Client: My target is a DUF1840 domain-containing protein from unclassified Betaproteobacteria: MLVKFESPSSGPFITTQSVAEQLVKAMGKSDSLEGIIVSKEVKKTIQKLELKVRLEKNELEYSEKSKVKFSQRAFPLIKMLKRAELKNEFIFWREI

The starting binder is a nanobody: QVQLQESGGGLVQAGGSLRLSCAASGSISSFLSIDWDRQAPGKQRELVATINIGGVTWYADSVKGRFTISRDNAKNTVYLQMNSLKPEDTAVYYCNAVRIDESLVLHQYWGQGTQVTVSS

Modelled complex:
């Protein structure tokens, strides 16, 4: 089960449903299989993701040294969102 | 509602080429993205190629350099040019498209599929 994140000026980011669930929840959305971040929401969405990156740093460093971190999972999505912010565009995701 | 119809599949020798077409019953210029997927017998469906509204393309590693996705908005048709075909490319190929309506709801459309068989 895969989820595709898309934006008009970026290549797609494709990940598993479990990773998409973490990312979508961190963006403040509830449906991990389908949704959209409209252009006016993009800036605050970046801020939510970057806050979670900072907050998770201490927990992961303490308990799990080899596990893939949230920052690594979120990096392609944050990059897509930052390009969308620059271009006044949106992002969306869907199950594929 | 938009309907998608694939064509161009068939039987071809390894190393050969085919061009698949996905004809839409309406305008394709507003689709946010258009994909080609494939499903081989006993395997899960996989994404092969995509082209989005901004013209950005993507390819699965297994087909990169051999397949090319393109679109012709005047003909409301998306193509998949498949070169250097291998037996591993044998599958039913589906086109899929997504658009967004005025209420920001996503709508996906799927074609019925076209069979591609690559003999060794």
């Amino acid at each position: 089960m895969l989820v595709k994140f898309e934006s008009p000026s970026s290549g797609p980011f494709i990940t598993t449903q479990s990773v998409a669930e973490q990312l979508v929840k961190a963006m403040g959305k509830s449906d991990s299989l389908e949704g959209i971040i409209v252009s006016k929401e993009v800036k605050k969405t970046i801020q939510k993701l970057e806050l979670k990156v900072r907050l998770e740093k201490n927990e992961l460093e303490y308990s799990e040294k080899s596990k893939v971190k949230f920052s690594q999972r979120a990096f392609p999505l944050i990059k897509m969102l930052k390009r969308a912010e620059l271009k006044n565009e949106f992002i969306f995701w869907r199950e594929i | 509602q938009v309907q998608l119809q694939e064509s161009g599949g068939g039987l071809v020798q390894a190393g050969g080429s085919l061009r698949l077409s996905c004809a839409a019953s309406g305008s394709i210029s507003s689709f946010l993205s258009i994909d080609w997927d494939r499903q081989a017998p006993g395997k899960q469906r996989e994404l092969v190629a995509t082209i989005n509204i901004g013209g950005v393309t993507w390819y699965a590693d297994s087909v990169k350099g051999r397949f090319t996705i393109s679109r012709d908005n005047a003909k409301n048709t998306v193509y998949l040019q498949m070169n250097s075909l291998k037996p591993e490319d044998t599958a039913v190929y589906y086109c899929n498209a997504v658009r967004i309506d005025e209420s920001l709801v996503l709508h996906q459309y799927w074609g019925q599929g076209t069979q591609v068989t690559v003999s060794s």

How does it sit, numbering each chain sequentially?

Consultant: All structures and outcomes here are computed, not measured. Binder D35 forms salt bridges with target K4 and R94, flanked by hydrogen bonds from binder S33, T50, N96 and Q108. In CDR2, N52 hydrogen-bonds to the target's loop backbone at S7, P8 and S10. Binder L32, V98 and L106 gather around target F92.

Client: What does L32I+S33Q+G54A do to the binder?

Consultant: Predicted affinity is far lower, and the mutant cannot be placed reliably. Binder S33 originally hydrogen-bonds to target E6 and R94. Glutamine may be too long there, though its effect is not isolated.

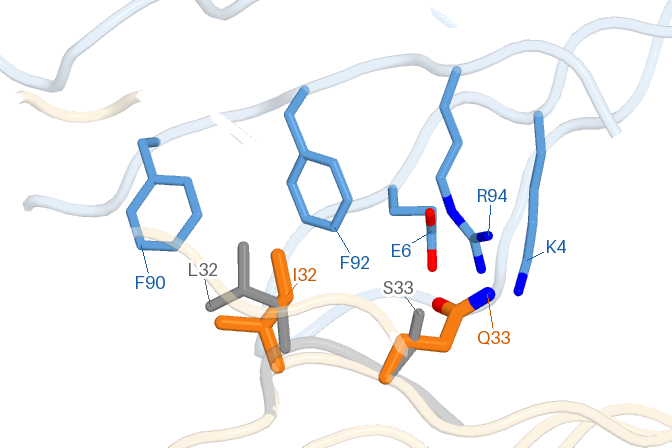
S33Q and L32I overlaid on the earlier pose near target E6, F92 and R94, with old side chains gray, new ones orange and target residues blue. The close-ups each come from a single predicted structure, whose polar contacts are dashed; the description keeps to bonds found in a majority of the models.

Client: And T50D+G54I+L104V?

Consultant: It is far inferior by the score, with no dependable pose. Binder T50 normally hydrogen-bonds to target K4 and rests against P12. Aspartate lacks its methyl group and adds negative charge near target E6, possibly outweighing any attraction to the lysine.

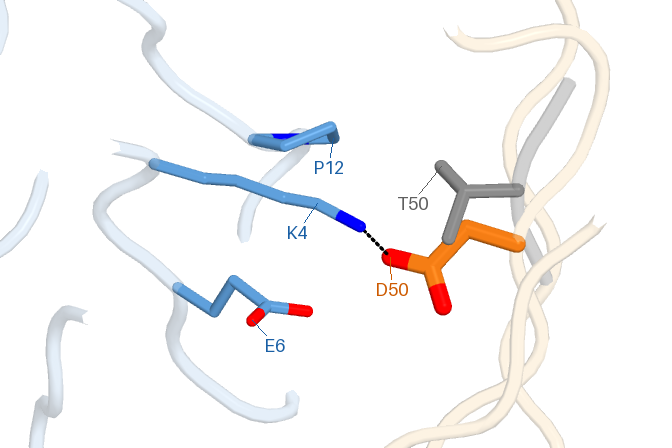
T50D beside target K4, E6 and P12.

Client: How about L32V+T50N+V98L?

Consultant: Predicted affinity is lower. Both hydrophobic replacements keep their partners, but binder N50 only grazes target K4 and P12, and binder S33 and Q108 lose hydrogen bonds to target R94. The thinner polar network may explain the decline.

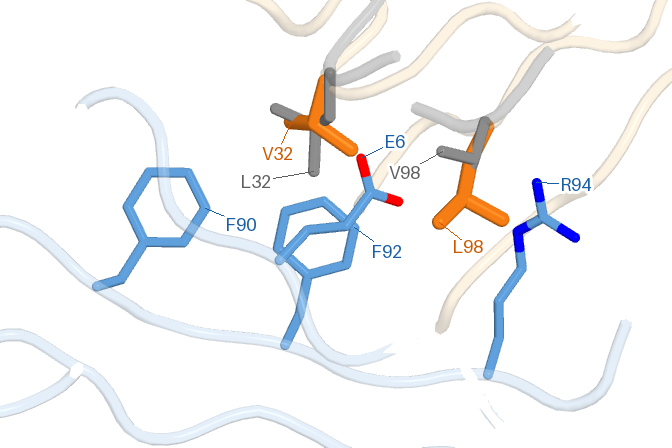
L32V and V98L against target F90, F92 and R94.

Client: What happens with D35T+G54L+L104M?

Consultant: This mutant is far inferior by the score. Binder L54 gains contact with target P8, but two salt bridges give way to a hydrogen bond from binder T35 to target K4. Neutral threonine probably cannot satisfy two positive neighbors.

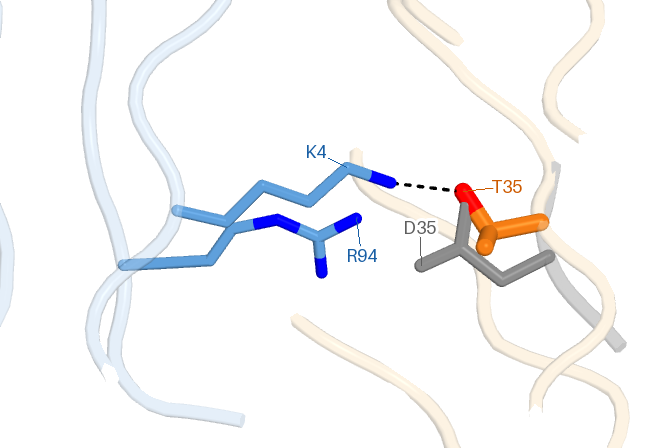
D35T with target K4 and R94.

Client: And L32F+G54I+I100V?

Consultant: Predicted affinity is about unchanged, so the start remains the incumbent. Binder F32 reaches additional target residues E6, S7 and P8, while binder I54 meets target P8 and binder V100 meets target F92. However, binder N52 loses its bonds to target S7 and S10, perhaps cancelling those gains.

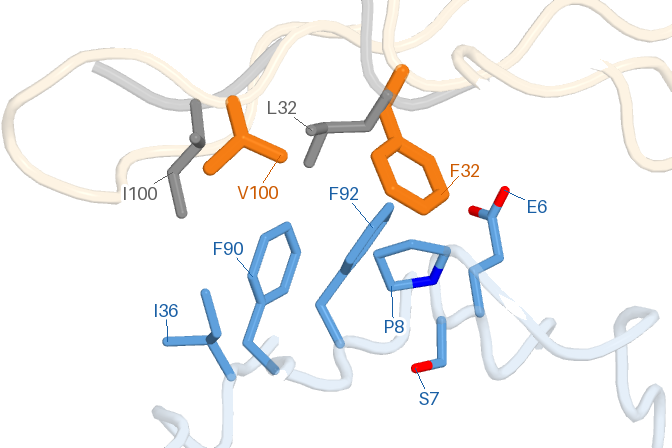
L32F and I100V among target P8, I36, F90 and F92.

Client: What about D35E+V98Q+I100T?

Consultant: By the score, it is far inferior. Binder E35 keeps both salt bridges, but the longer acid comes near target E6, suggesting repulsion. Position 98 also gives up target F92, and binder T50 loses hold of target K4.

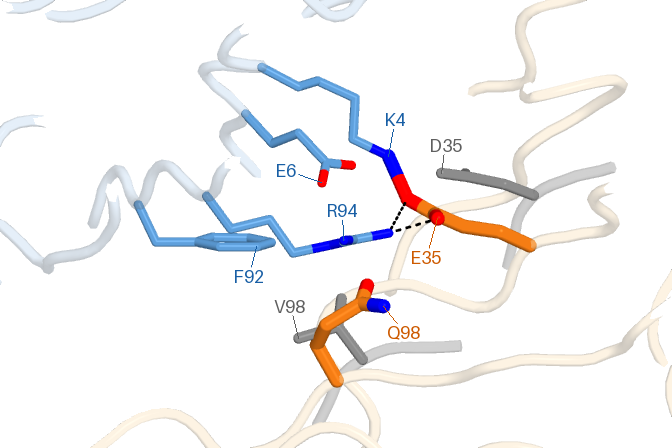
D35E and V98Q near target K4, E6, F92 and R94.

Client: How does L32E+I100F+L106Y fare?

Consultant: Predicted affinity is much lower, and no trustworthy pose emerges. Both original leucines lie against target F92. A charge and two bulky rings may fit poorly around that nonpolar patch.

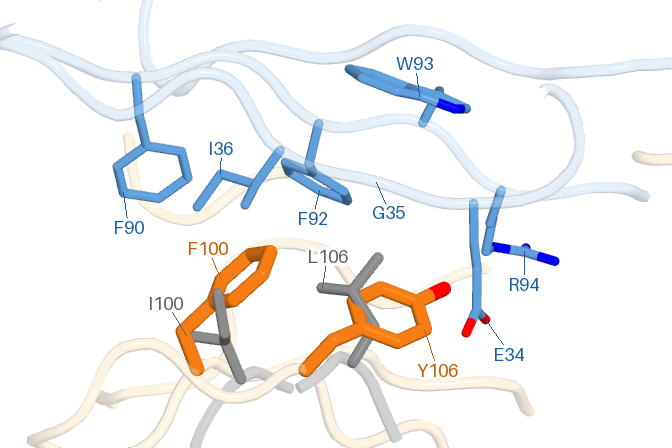
L106Y and I100F near target E34, I36, F90 and F92.

Client: And S33Y+V98I+I100R?

Consultant: It is far inferior by the score, with its placement uncertain. Tyrosine could crowd serine's spot by target E6 and R94, while arginine brings charge toward nonpolar target I36.

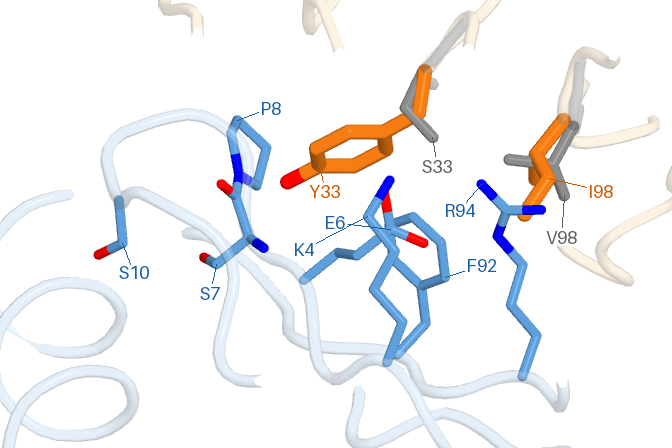
S33Y and V98I overlaid on the earlier pose near target E6, F92 and R94.

Client: What of L32Y+D35W+G54L?

Consultant: Far lower affinity is predicted, without a reliable pose. Tryptophan cannot replace aspartate's salt bridges to target K4 and R94, and all three mutations add bulk that may not fit.

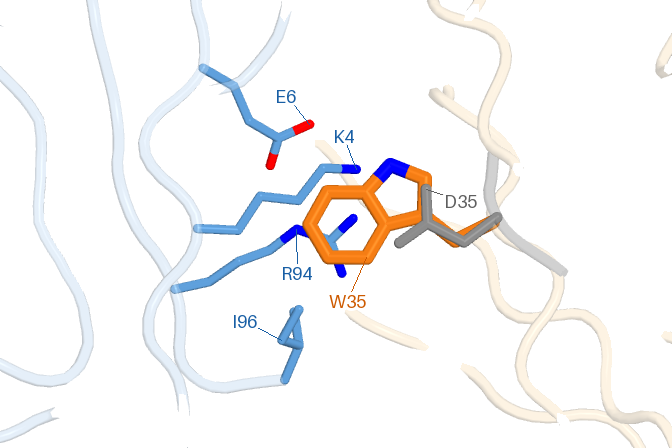
D35W overlaid on the earlier pose beside target K4, E6, R94 and I96.

Client: And L32V+S33T+L104M?

Consultant: This mutant is superior by the score and becomes the incumbent. Binder V32 retains target F90 and F92. Binder T33 drops the bond to target R94 but keeps the one to E6 and adds packing there. Flexible binder M104 settles against target I36 and V38, which leucine only brushes, and binder I100 gains target F90 and F92. Fuller hydrophobic coverage plausibly helps, though no single mutation can take credit.

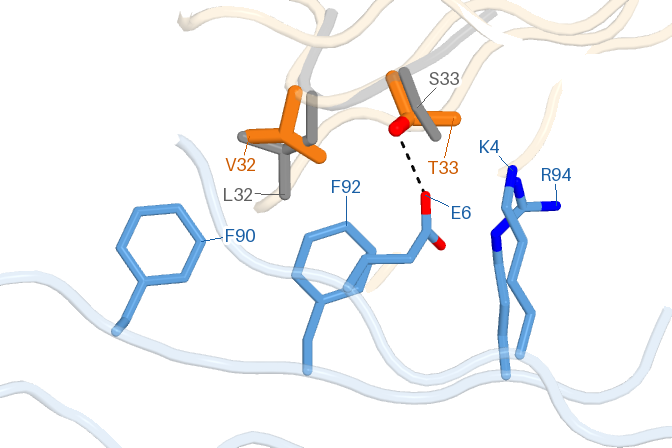
S33T and L32V beside target E6, F90, F92 and R94.

Client: On that background, what does G54S+V56I+S103G do?

Consultant: Predicted affinity is higher, so these mutations join the incumbent. Binder S54 adds a hydrogen bond to the backbone of target P8, which glycine scarcely reaches. Binder I56 stays against target S9 and S10, while position 103 has no consistent contact either way. The added bond is a plausible contributor.

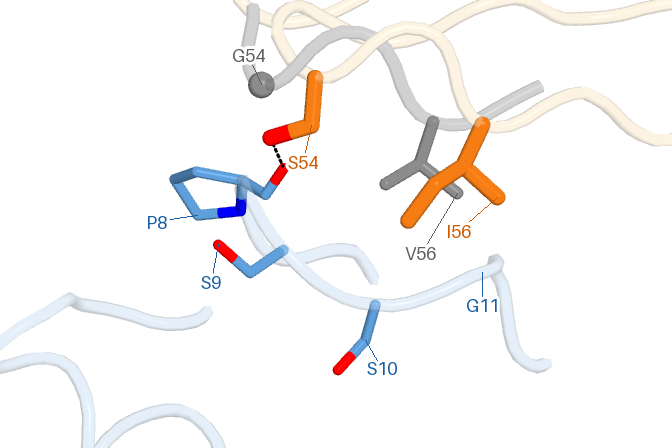
V56I and G54S along target P8, S9, S10 and G11.

Client: How about T33G+T50S+S54Y?

Consultant: Against the new incumbent, it is far inferior by the score. Removing both threonines costs the bond to target E6 and packing against target K4, E6 and P12. Binder Y54 trades the backbone bond for packing on target P8 and a bond to E89, apparently too little compensation.

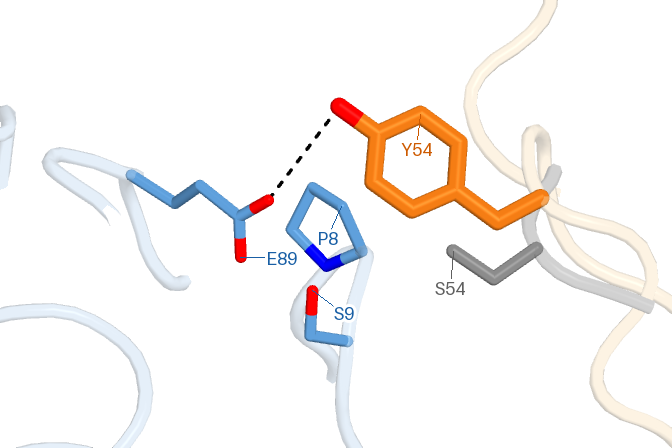
S54Y with target P8, S9 and E89.

Client: And I53T+N96L+I100R?

Consultant: Predicted affinity is much lower. Each mutation sheds something: binder T53 hardly reaches target P8, binder L96 cannot hydrogen-bond to target R94, and binder R100 keeps target F90 but loses I36 and F92. The losses probably add up.

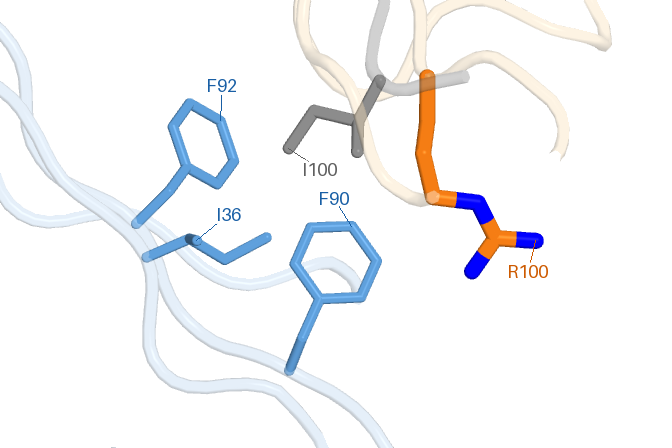
I100R beside target I36, F90 and F92.

Client: What does T50L+S54Y+L106S give?

Consultant: A far inferior mutant by the score, with no settled pose. Leucine cannot make threonine's hydrogen bond to target K4, tyrosine may forfeit the bond to target P8, and serine offers little to cover target F92 and R94.

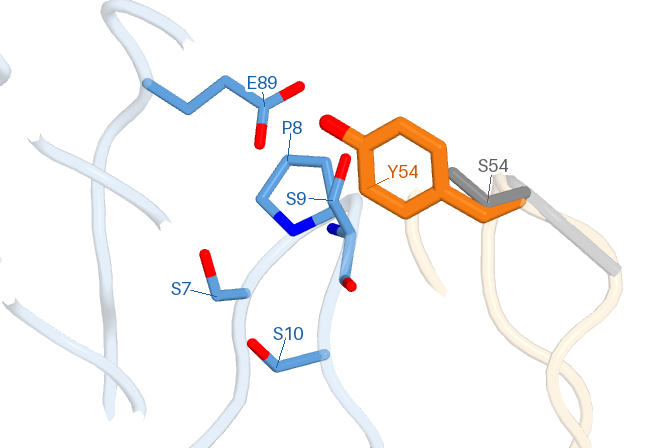
S54Y overlaid on the earlier pose near target P8, S9 and E89.

Client: And T33S+N96R+V98I?

Consultant: It is about level by the score, and the incumbent stays. Binder S33 hydrogen-bonds to target K4, E6 and R94, and binder I98 keeps valine's partners. Binder R96 loses the bond to target R94 and puts like charges together, but lies against target I96. Gains and costs seem to balance.

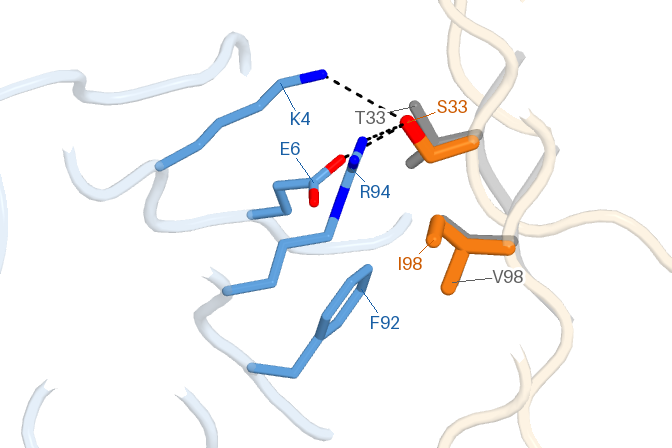
T33S and V98I with target K4, E6, F92 and R94.

Client: What about D35G+S54Y+M104L?

Consultant: Predicted affinity is far lower, and the pose is unresolved. Glycine removes the salt bridges to target K4 and R94, a likely cause, although the other mutations may also loosen contact with target P8, I36 and V38.

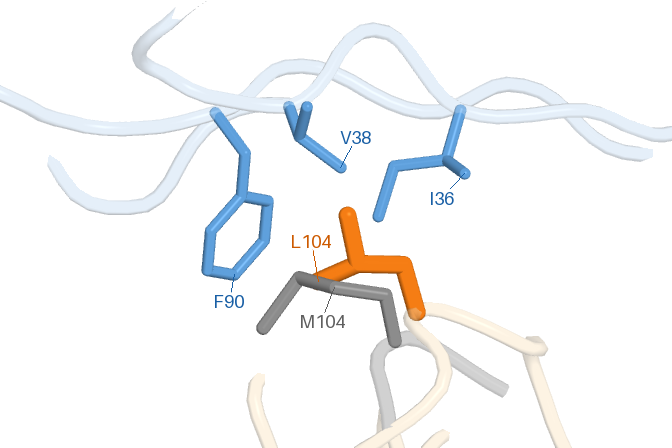
M104L overlaid on the earlier pose near target I36, V38 and F90.

Client: And N52V+I56L+I100Q?

Consultant: That mutant is far inferior by the score and has no credible placement. Valine's side chain cannot reproduce asparagine's bonds to the target loop, and polar glutamine probably suits target I36, F90 and F92 less than isoleucine does.

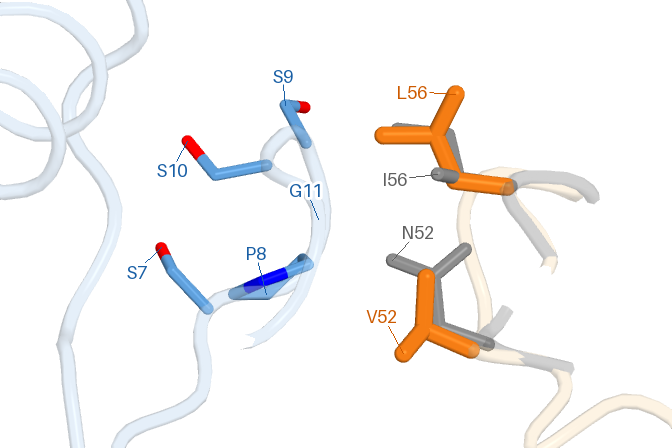
N52V and I56L overlaid on the earlier pose along target S7 through G11.

Client: Which design is best overall?

Consultant: The one carrying L32V+S33T+G54S+V56I+S103G+L104M. Its predicted affinity is far higher than the start's, and its interface is modelled with confidence: QVQLQESGGGLVQAGGSLRLSCAASGSISSFVTIDWDRQAPGKQRELVATINISGITWYADSVKGRFTISRDNAKNTVYLQMNSLKPEDTAVYYCNAVRIDEGMVLHQYWGQGTQVTVSS

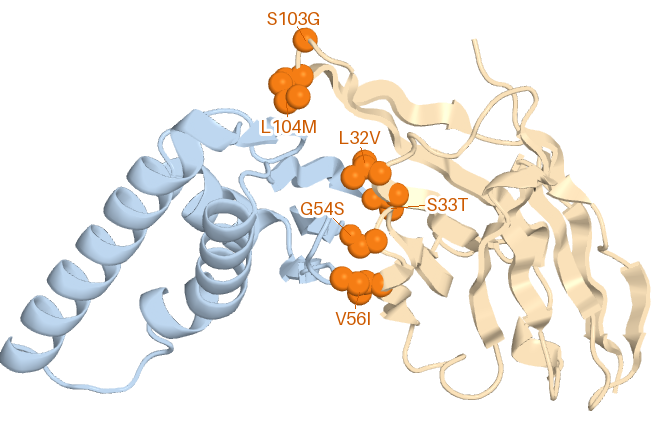
The final complex, with target pale blue, binder pale orange and side chains that differ from the start as orange spheres.

Client: What does this target want from a binder?

Consultant: The predictions favor three features, though grouped mutations make each position's preference an inference. First is a compact polar center: binder D35 between target K4 and R94, threonine at binder 50, and threonine or serine at binder 33 facing target E6.

Second is hydrogen bonding to the target's loop backbone through binder N52 and S54, with binder I53, I56 and W58 packed alongside.

Third is aliphatic cover for target I36, V38, F90 and F92, supplied by binder V32, V98, I100, M104 and L106.

On the binder, the predictions argue against replacing D35, even with glutamate, replacing T50 or N52, putting large side chains at 33, and placing charged or polar residues at 32, 98, 100 or 106.